The target is the Wadjet protein JetD C-terminal domain-containing protein from Corynebacterium.

Target sequence: MSCTPTERHITYWGDLDAAGFAILNAVRAHFPHTTSLLMDTATVTEFQHLAVPDPGDGSAALTHLSTEEQRAYRLLFTACRLRIEQERIPFAHVNAVIHATLAAA

Starting nanobody, numbered sequentially along the chain: EVQLVESGGGLVQTGGSLRLSCTASGSISSIYRMGWYRQVPGTQYELVAGISSRGRTNYEDSVKGRFTISRDNAKNTLYLQMNSLKPEDTGMYYCAGFLGFLLLDSWGQGTQVTVSS

All structures and binding effects here are computed, and it would take experiments to confirm them.

What happens with G50F+D105G, given that the binder's G50 in CDR2 only grazes target F91, and its D105 in CDR3 has no steady partner? Predicted affinity is about the same, and the starting nanobody remains the working design. The variant cannot be placed reliably on the target, so contacts offer no explanation.

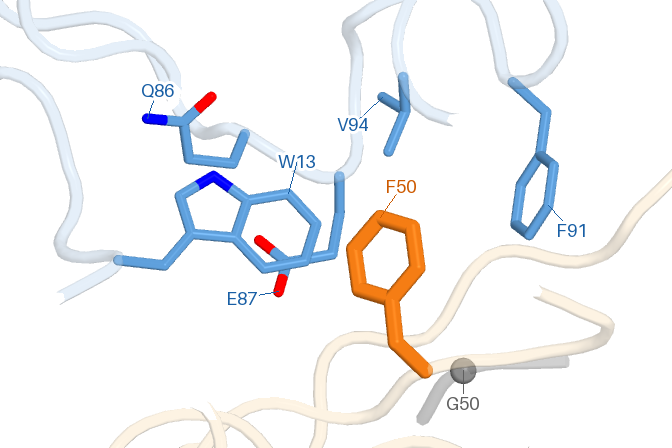
G50F near target W13, Q86, E87 and F91, with the old side chain gray, the new one orange and target residues blue. Throughout, dashed lines are the polar contacts of just the one model drawn; the text follows the consensus of the predictions, so the two can differ.

How about S52N+F98D, where S52 in CDR2 brushes target E87 and F98 in CDR3 rests against target W13? Predicted affinity is much higher, and this becomes the working design. N52 hydrogen-bonds to target E85 and E87, while D98 lies against target Y12 and forms a backbone-to-backbone hydrogen bond with W13. Binder R33 also gains a bond to the W13 backbone. The amide probably reaches the acidic pair better than serine, and losing the ring may let the backbones meet, but the credit cannot be divided.

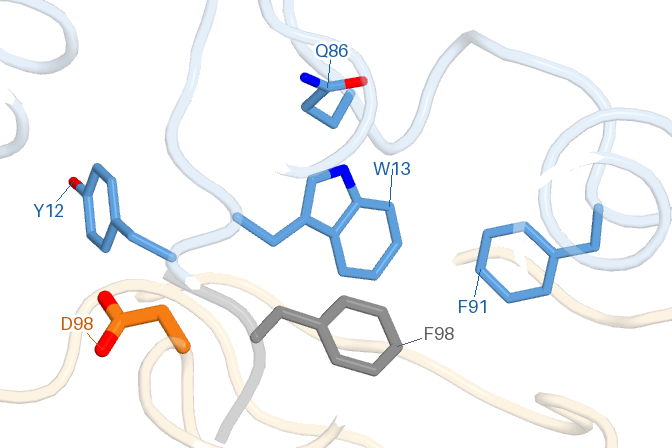
F98D beside target Y12, W13, Q86 and F91.

Binder R56 in CDR2 forms a salt bridge with target E85 but sits near the like-charged R88, and G100 in CDR3 bonds to the backbone of target T11. What does R56D+G100Y do? The predicted effect is negative. D56 has no lasting contact, and Y100 leans on target Y12 in place of the backbone bond. The lost interactions seem to outweigh any relief from repulsion.

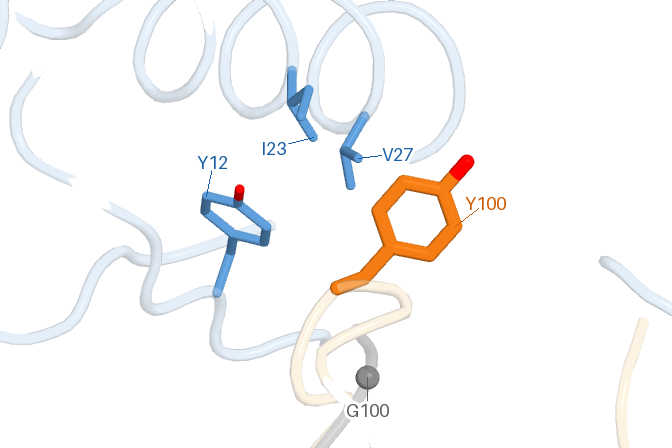
G100Y near target Y12, I23 and V27, with the old binder laid onto the new pose.

What follows from Y32R+F101M, when Y32 in CDR1 hydrogen-bonds to target D15 and E85, and F101 in CDR3 sits against target W13 and L37? The variant is a better predicted binder, and both swaps are kept. R32 forms salt bridges with target D15 and D17, though target R83 is close, while M101 only skims target T11. Pairing a positive side chain with neighboring aspartates is the likelier benefit, although neither swap is tested alone.

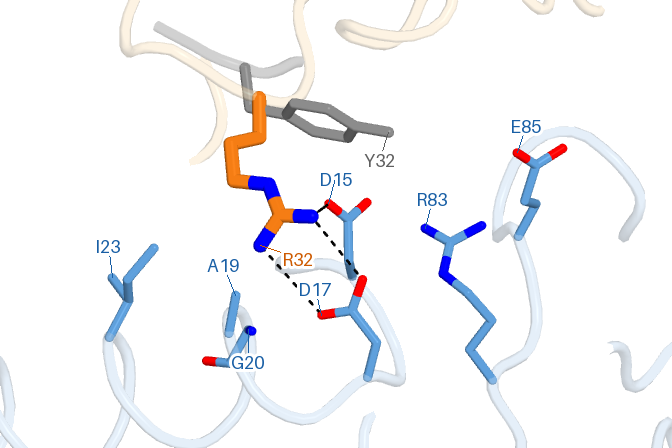
Y32R among target D15, D17, R83 and E85.

In CDR2, N58 bonds to the backbone of target E87 and I89 and touches F91, which binder Y59 just reaches. Which way does N58G+Y59H go? Predicted affinity increases, and the pair joins the working design. G58 and H59 make only faint contact, but binder E60 now settles against target F91. The contacts do not fully explain this trade; perhaps glycine lets this stretch sit more comfortably.

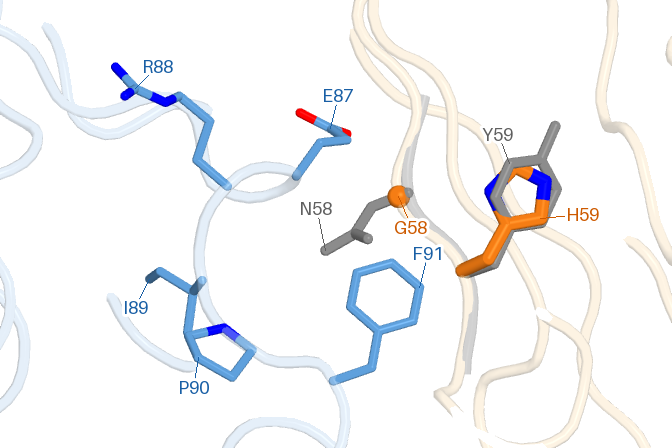
N58G+Y59H alongside target E87, I89 and F91.

What of G58F+D98M, with binder G58 lightly touching target E87 and F91, and binder D98 meeting target Y12 and the W13 backbone? This is expected to be a much weaker binder, so it is dropped. No dependable pose emerges, which leaves crowding by the larger side chains as only a guess.

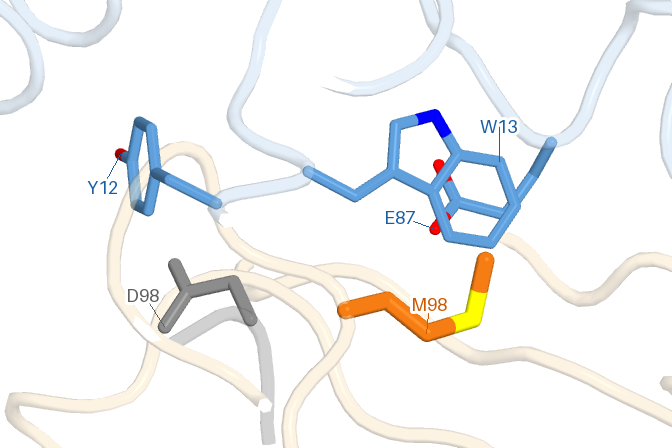
D98M near target Y12, W13 and E87, with the variant laid onto the earlier design's pose.

R54 in CDR2 lies against target R83, another positive residue, and binder G58 grazes target E87 and F91. How does R54S+G58P fare? Predicted affinity decreases sharply. S54 loses touch, P58 presses on target F91, and the binder shifts. Despite new CDR3 contacts, R32 loses its bridge to target D17 and R33 its hold on target W13. Proline may forbid a backbone shape that glycine allows.

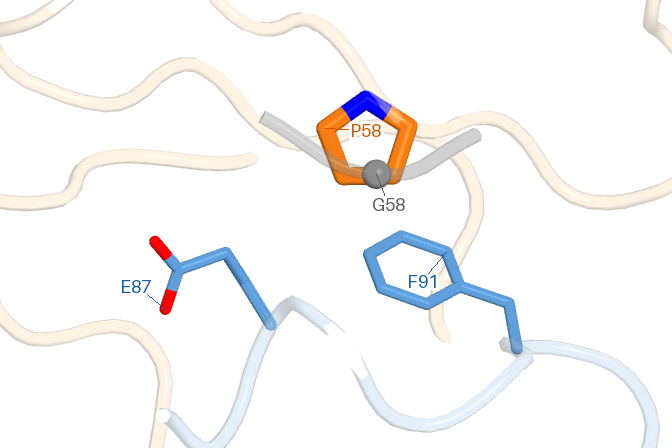
G58P next to target E87 and F91.

In CDR3, L102 rests on target T11 and T101, and L103 on target H9. What comes of L102Y+L103T? The predicted effect is roughly neutral, and the working design stays. Y102 has only a glancing contact with target T11, while T103 still meets H9. This suggests that neither position strictly needs leucine.

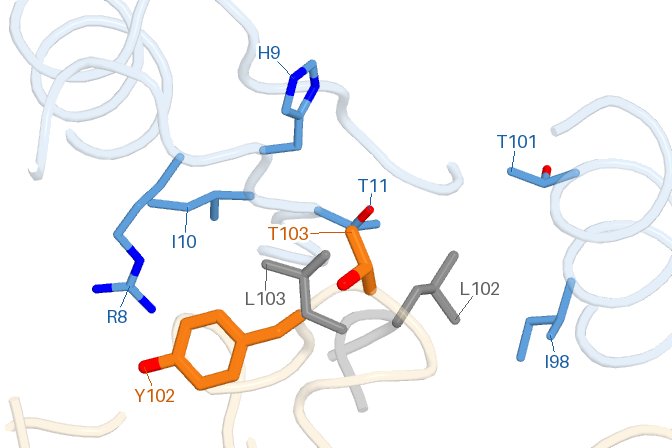
L102Y+L103T near target H9, I10, T11 and T101.

Where does R33T+G58I lead? R33 in CDR1 forms salt bridges with target D15 and E87, bonds to the W13 backbone and touches G14 and Q86, whereas binder G58 makes little contact. Predicted affinity is far lower. The pose is too uncertain to read, but threonine presumably cannot replace arginine's reach and charge, and isoleucine may add strain.

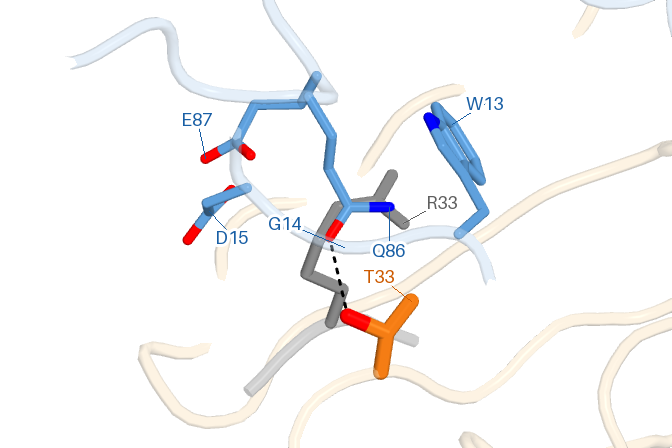
R33T with target W13, G14, D15, Q86 and E87.

Binder G50 scarcely reaches target E87 and F91, while L99 in CDR3 nestles among target I10, Y12 and V27. What should we expect from G50L+L99S? It is a much poorer predicted binder. L50 contacts target W13, Q86, E87 and F91, but S99 leaves the hydrophobic patch, and binder R33 lets go of target W13 and G14. Serine is probably too small and polar for that patch, and L50 may displace R33. New contacts in one place can be outweighed by losses in another.

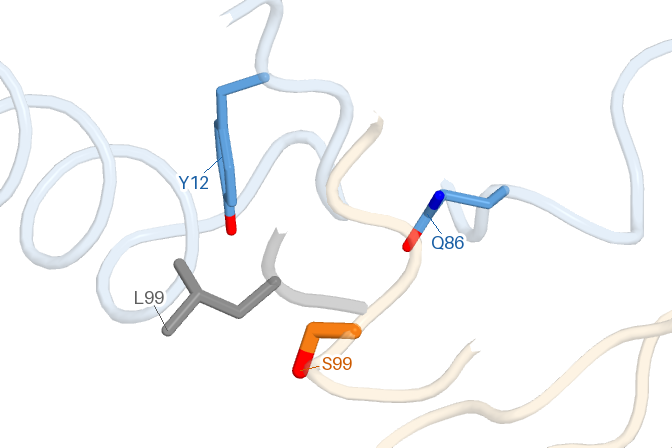
L99S near target Y12 and Q86, with the old binder laid onto the new pose.

And H59Y+D98L, which restores tyrosine where binder H59 brushes target F91, and replaces the aspartate lying along target Y12 and W13? The predicted effect is strongly negative. Y59 stays peripheral, while L98 touches target W13 without the backbone bond. Binder L99 loses target V27, and binder L102 loses target T101. These changes point toward position 98 unsettling CDR3, though they do not rule out a cost at 59.

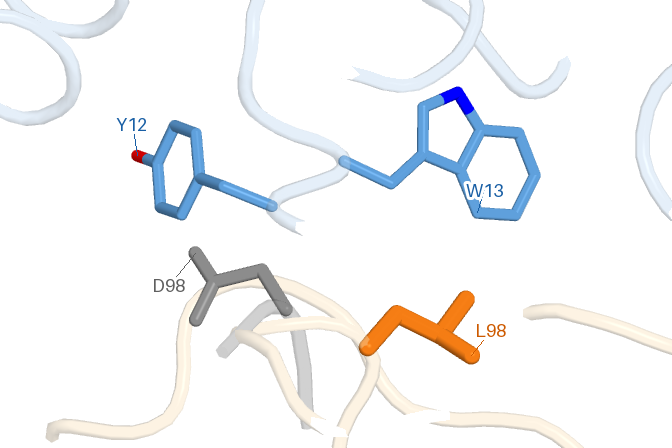
D98L beside target Y12 and W13.

In CDR2, I51 just reaches target E87, and R56 stretches along target E85, E87 and R88, pairing with E85. What does I51Y+R56W bring? Predicted affinity decreases greatly. Y51 finds no steady partner, and W56 lies on target E87 and F91 in a shifted pose, with binder R32 parted from target D17. The large rings may disturb the fit, and tryptophan cannot replace the salt bridge.

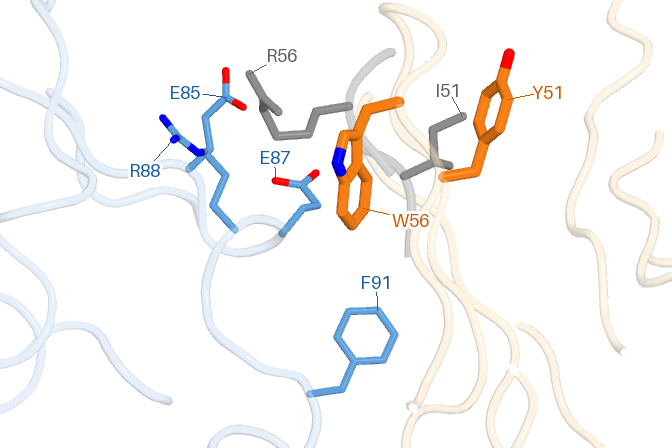
I51Y+R56W near target E85, E87, R88 and F91.

Binder R32 pairs with target D15 and D17, and binder R33 with target D15 and E87. How does the interface respond to R32G+R33Y? The variant is expected to be a far weaker binder. G32 makes no stable contact, and Y33 rests on target W13, Q86 and E87 without salt bridges. Binder N52 also loses its bond to target E85. This acidic surface appears to want positive charge as well as a shape that fits.

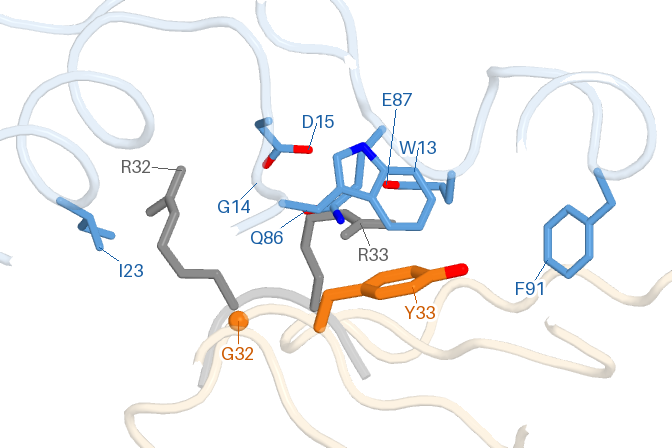
R32G+R33Y among target W13, D15, Q86 and E87.

What about R54K+H59G, where binder R54 touches target R83 and binder H59 skims target F91? Predicted affinity is much lower. K54 has no lasting partner, and G59 still grazes F91. Farther away, binder R33 loses its bond to the target W13 backbone and its close fit against G14 and D15. The local contacts hardly explain so large a change, so the effect may be indirect.

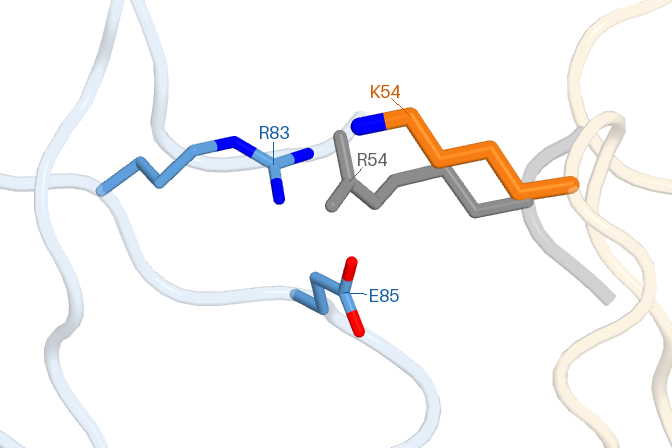
R54K next to target R83 and E85.

D98F+L103G returns the starting phenylalanine to the binder position beside target Y12 and W13, and removes a leucine that touches target H9. What is the result? It is a poorer predicted binder. F98 only brushes target Y12 and W13, G103 grazes the target's L102, and binder L99 comes away from target I10 and V27. Again, a swap at 98 accompanies a looser L99, hinting that aspartate helps position the loop.

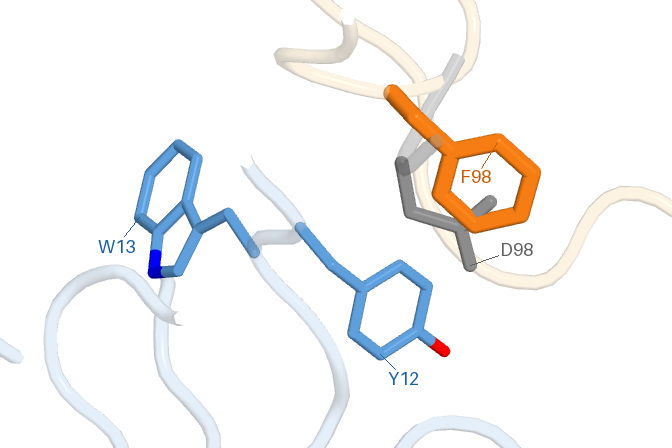
D98F alongside target Y12 and W13.

How does R54N+D98S compare, putting small polar residues where the binder meets target R83 and the Y12–W13 stretch? Predicted affinity decreases. N54 gains a hydrogen bond to target E85, but S98 hardly touches Y12 or W13. Binder L99 loses target I10 and V27, and binder G100 its backbone bond with target T11. Being small and polar is apparently not enough at 98.

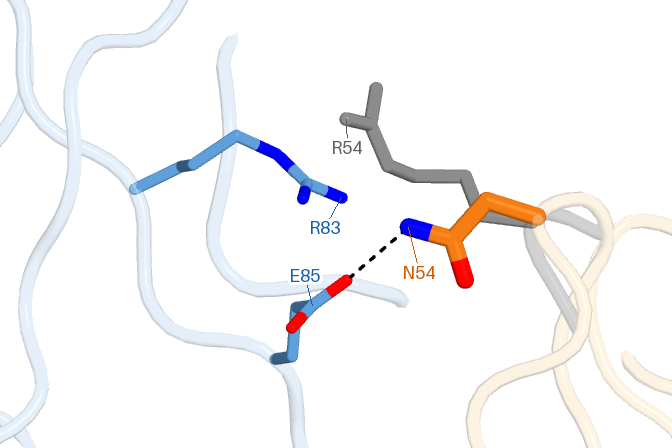
R54N near target R83 and E85.

Binder R33 bridges target D15 and E87 and bonds to the W13 backbone, while binder N52 bonds to target E85 and E87. What happens with their chemical relatives, R33K+N52Q? The predicted effect is negative. K33 keeps both salt bridges but lacks the backbone bond, and Q52 only grazes the glutamates. Geometry probably matters along with chemistry: lysine lacks arginine's broad hydrogen-bonding head, and glutamine carries its amide one carbon farther out.

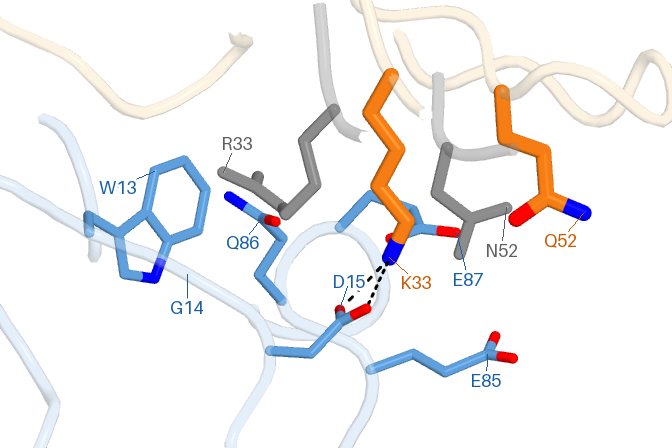
R33K+N52Q with target W13, D15, E85 and E87.

What does R33Y+R56W do, placing rings where binder arginines pair with target D15 and E87, and with E85? Predicted affinity is far lower. Y33 lies against target W13, Q86 and E87, and W56 against E87 and F91, but both positions lose their salt bridges. New contacts elsewhere, including a bond from binder S106 to the target H9 backbone, seem unable to make up for the missing charge.

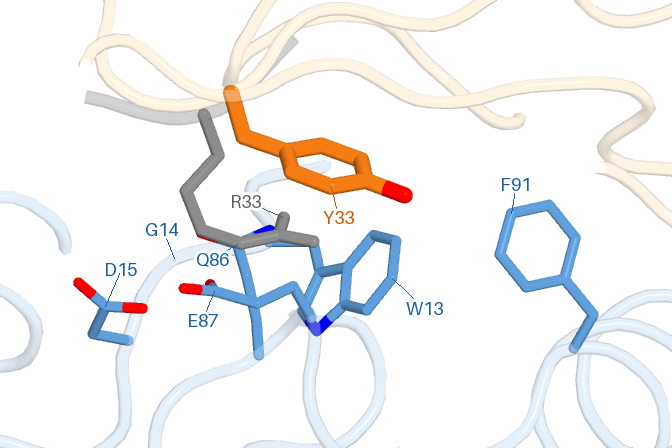
R33Y among target W13, D15, Q86, E87 and F91.

The best design overall is the working design carrying Y32R+S52N+N58G+Y59H+F98D+F101M. It has a confidently modelled interface and is expected to be a much stronger binder than the start.

Final sequence: EVQLVESGGGLVQTGGSLRLSCTASGSISSIRRMGWYRQVPGTQYELVAGINSRGRTGHEDSVKGRFTISRDNAKNTLYLQMNSLKPEDTGMYYCAGDLGMLLLDSWGQGTQVTVSS

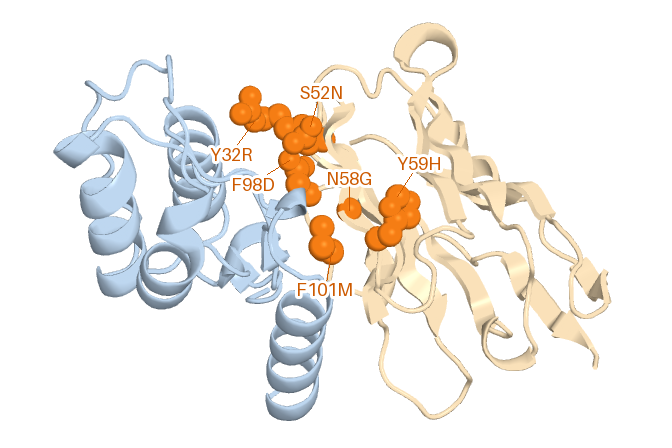
The whole final complex, with the target pale blue, the binder pale orange and side chains that differ from the start as orange spheres.

So what does this target want from a binder? The predictions favor positive and hydrogen-bonding side chains facing its acidic surface: arginine at 32 for target D15 and D17, arginine at 33 for D15, E87 and the W13 backbone, asparagine at 52 for E85 and E87, and arginine at 56 for E85. In CDR3 they favor aspartate at 98 and glycine at 100, whose backbones pair with target W13 and T11, and a hydrophobic leucine at 99 for target I10, Y12 and V27. Framework L47, never varied, covers target W13, F91 and V94, while binder positions 102 and 103 look more forgiving.

The predictions also favor keeping glycine at 58, histidine at 59 and arginine at 54, even though that arginine neighbors a like charge. They disfavor trading the interface arginines for rings or short side chains, putting bulk or proline at 58, making 99 small and polar, and replacing D98. Because every variant changes two residues, each of these preferences is an inference from paired swaps.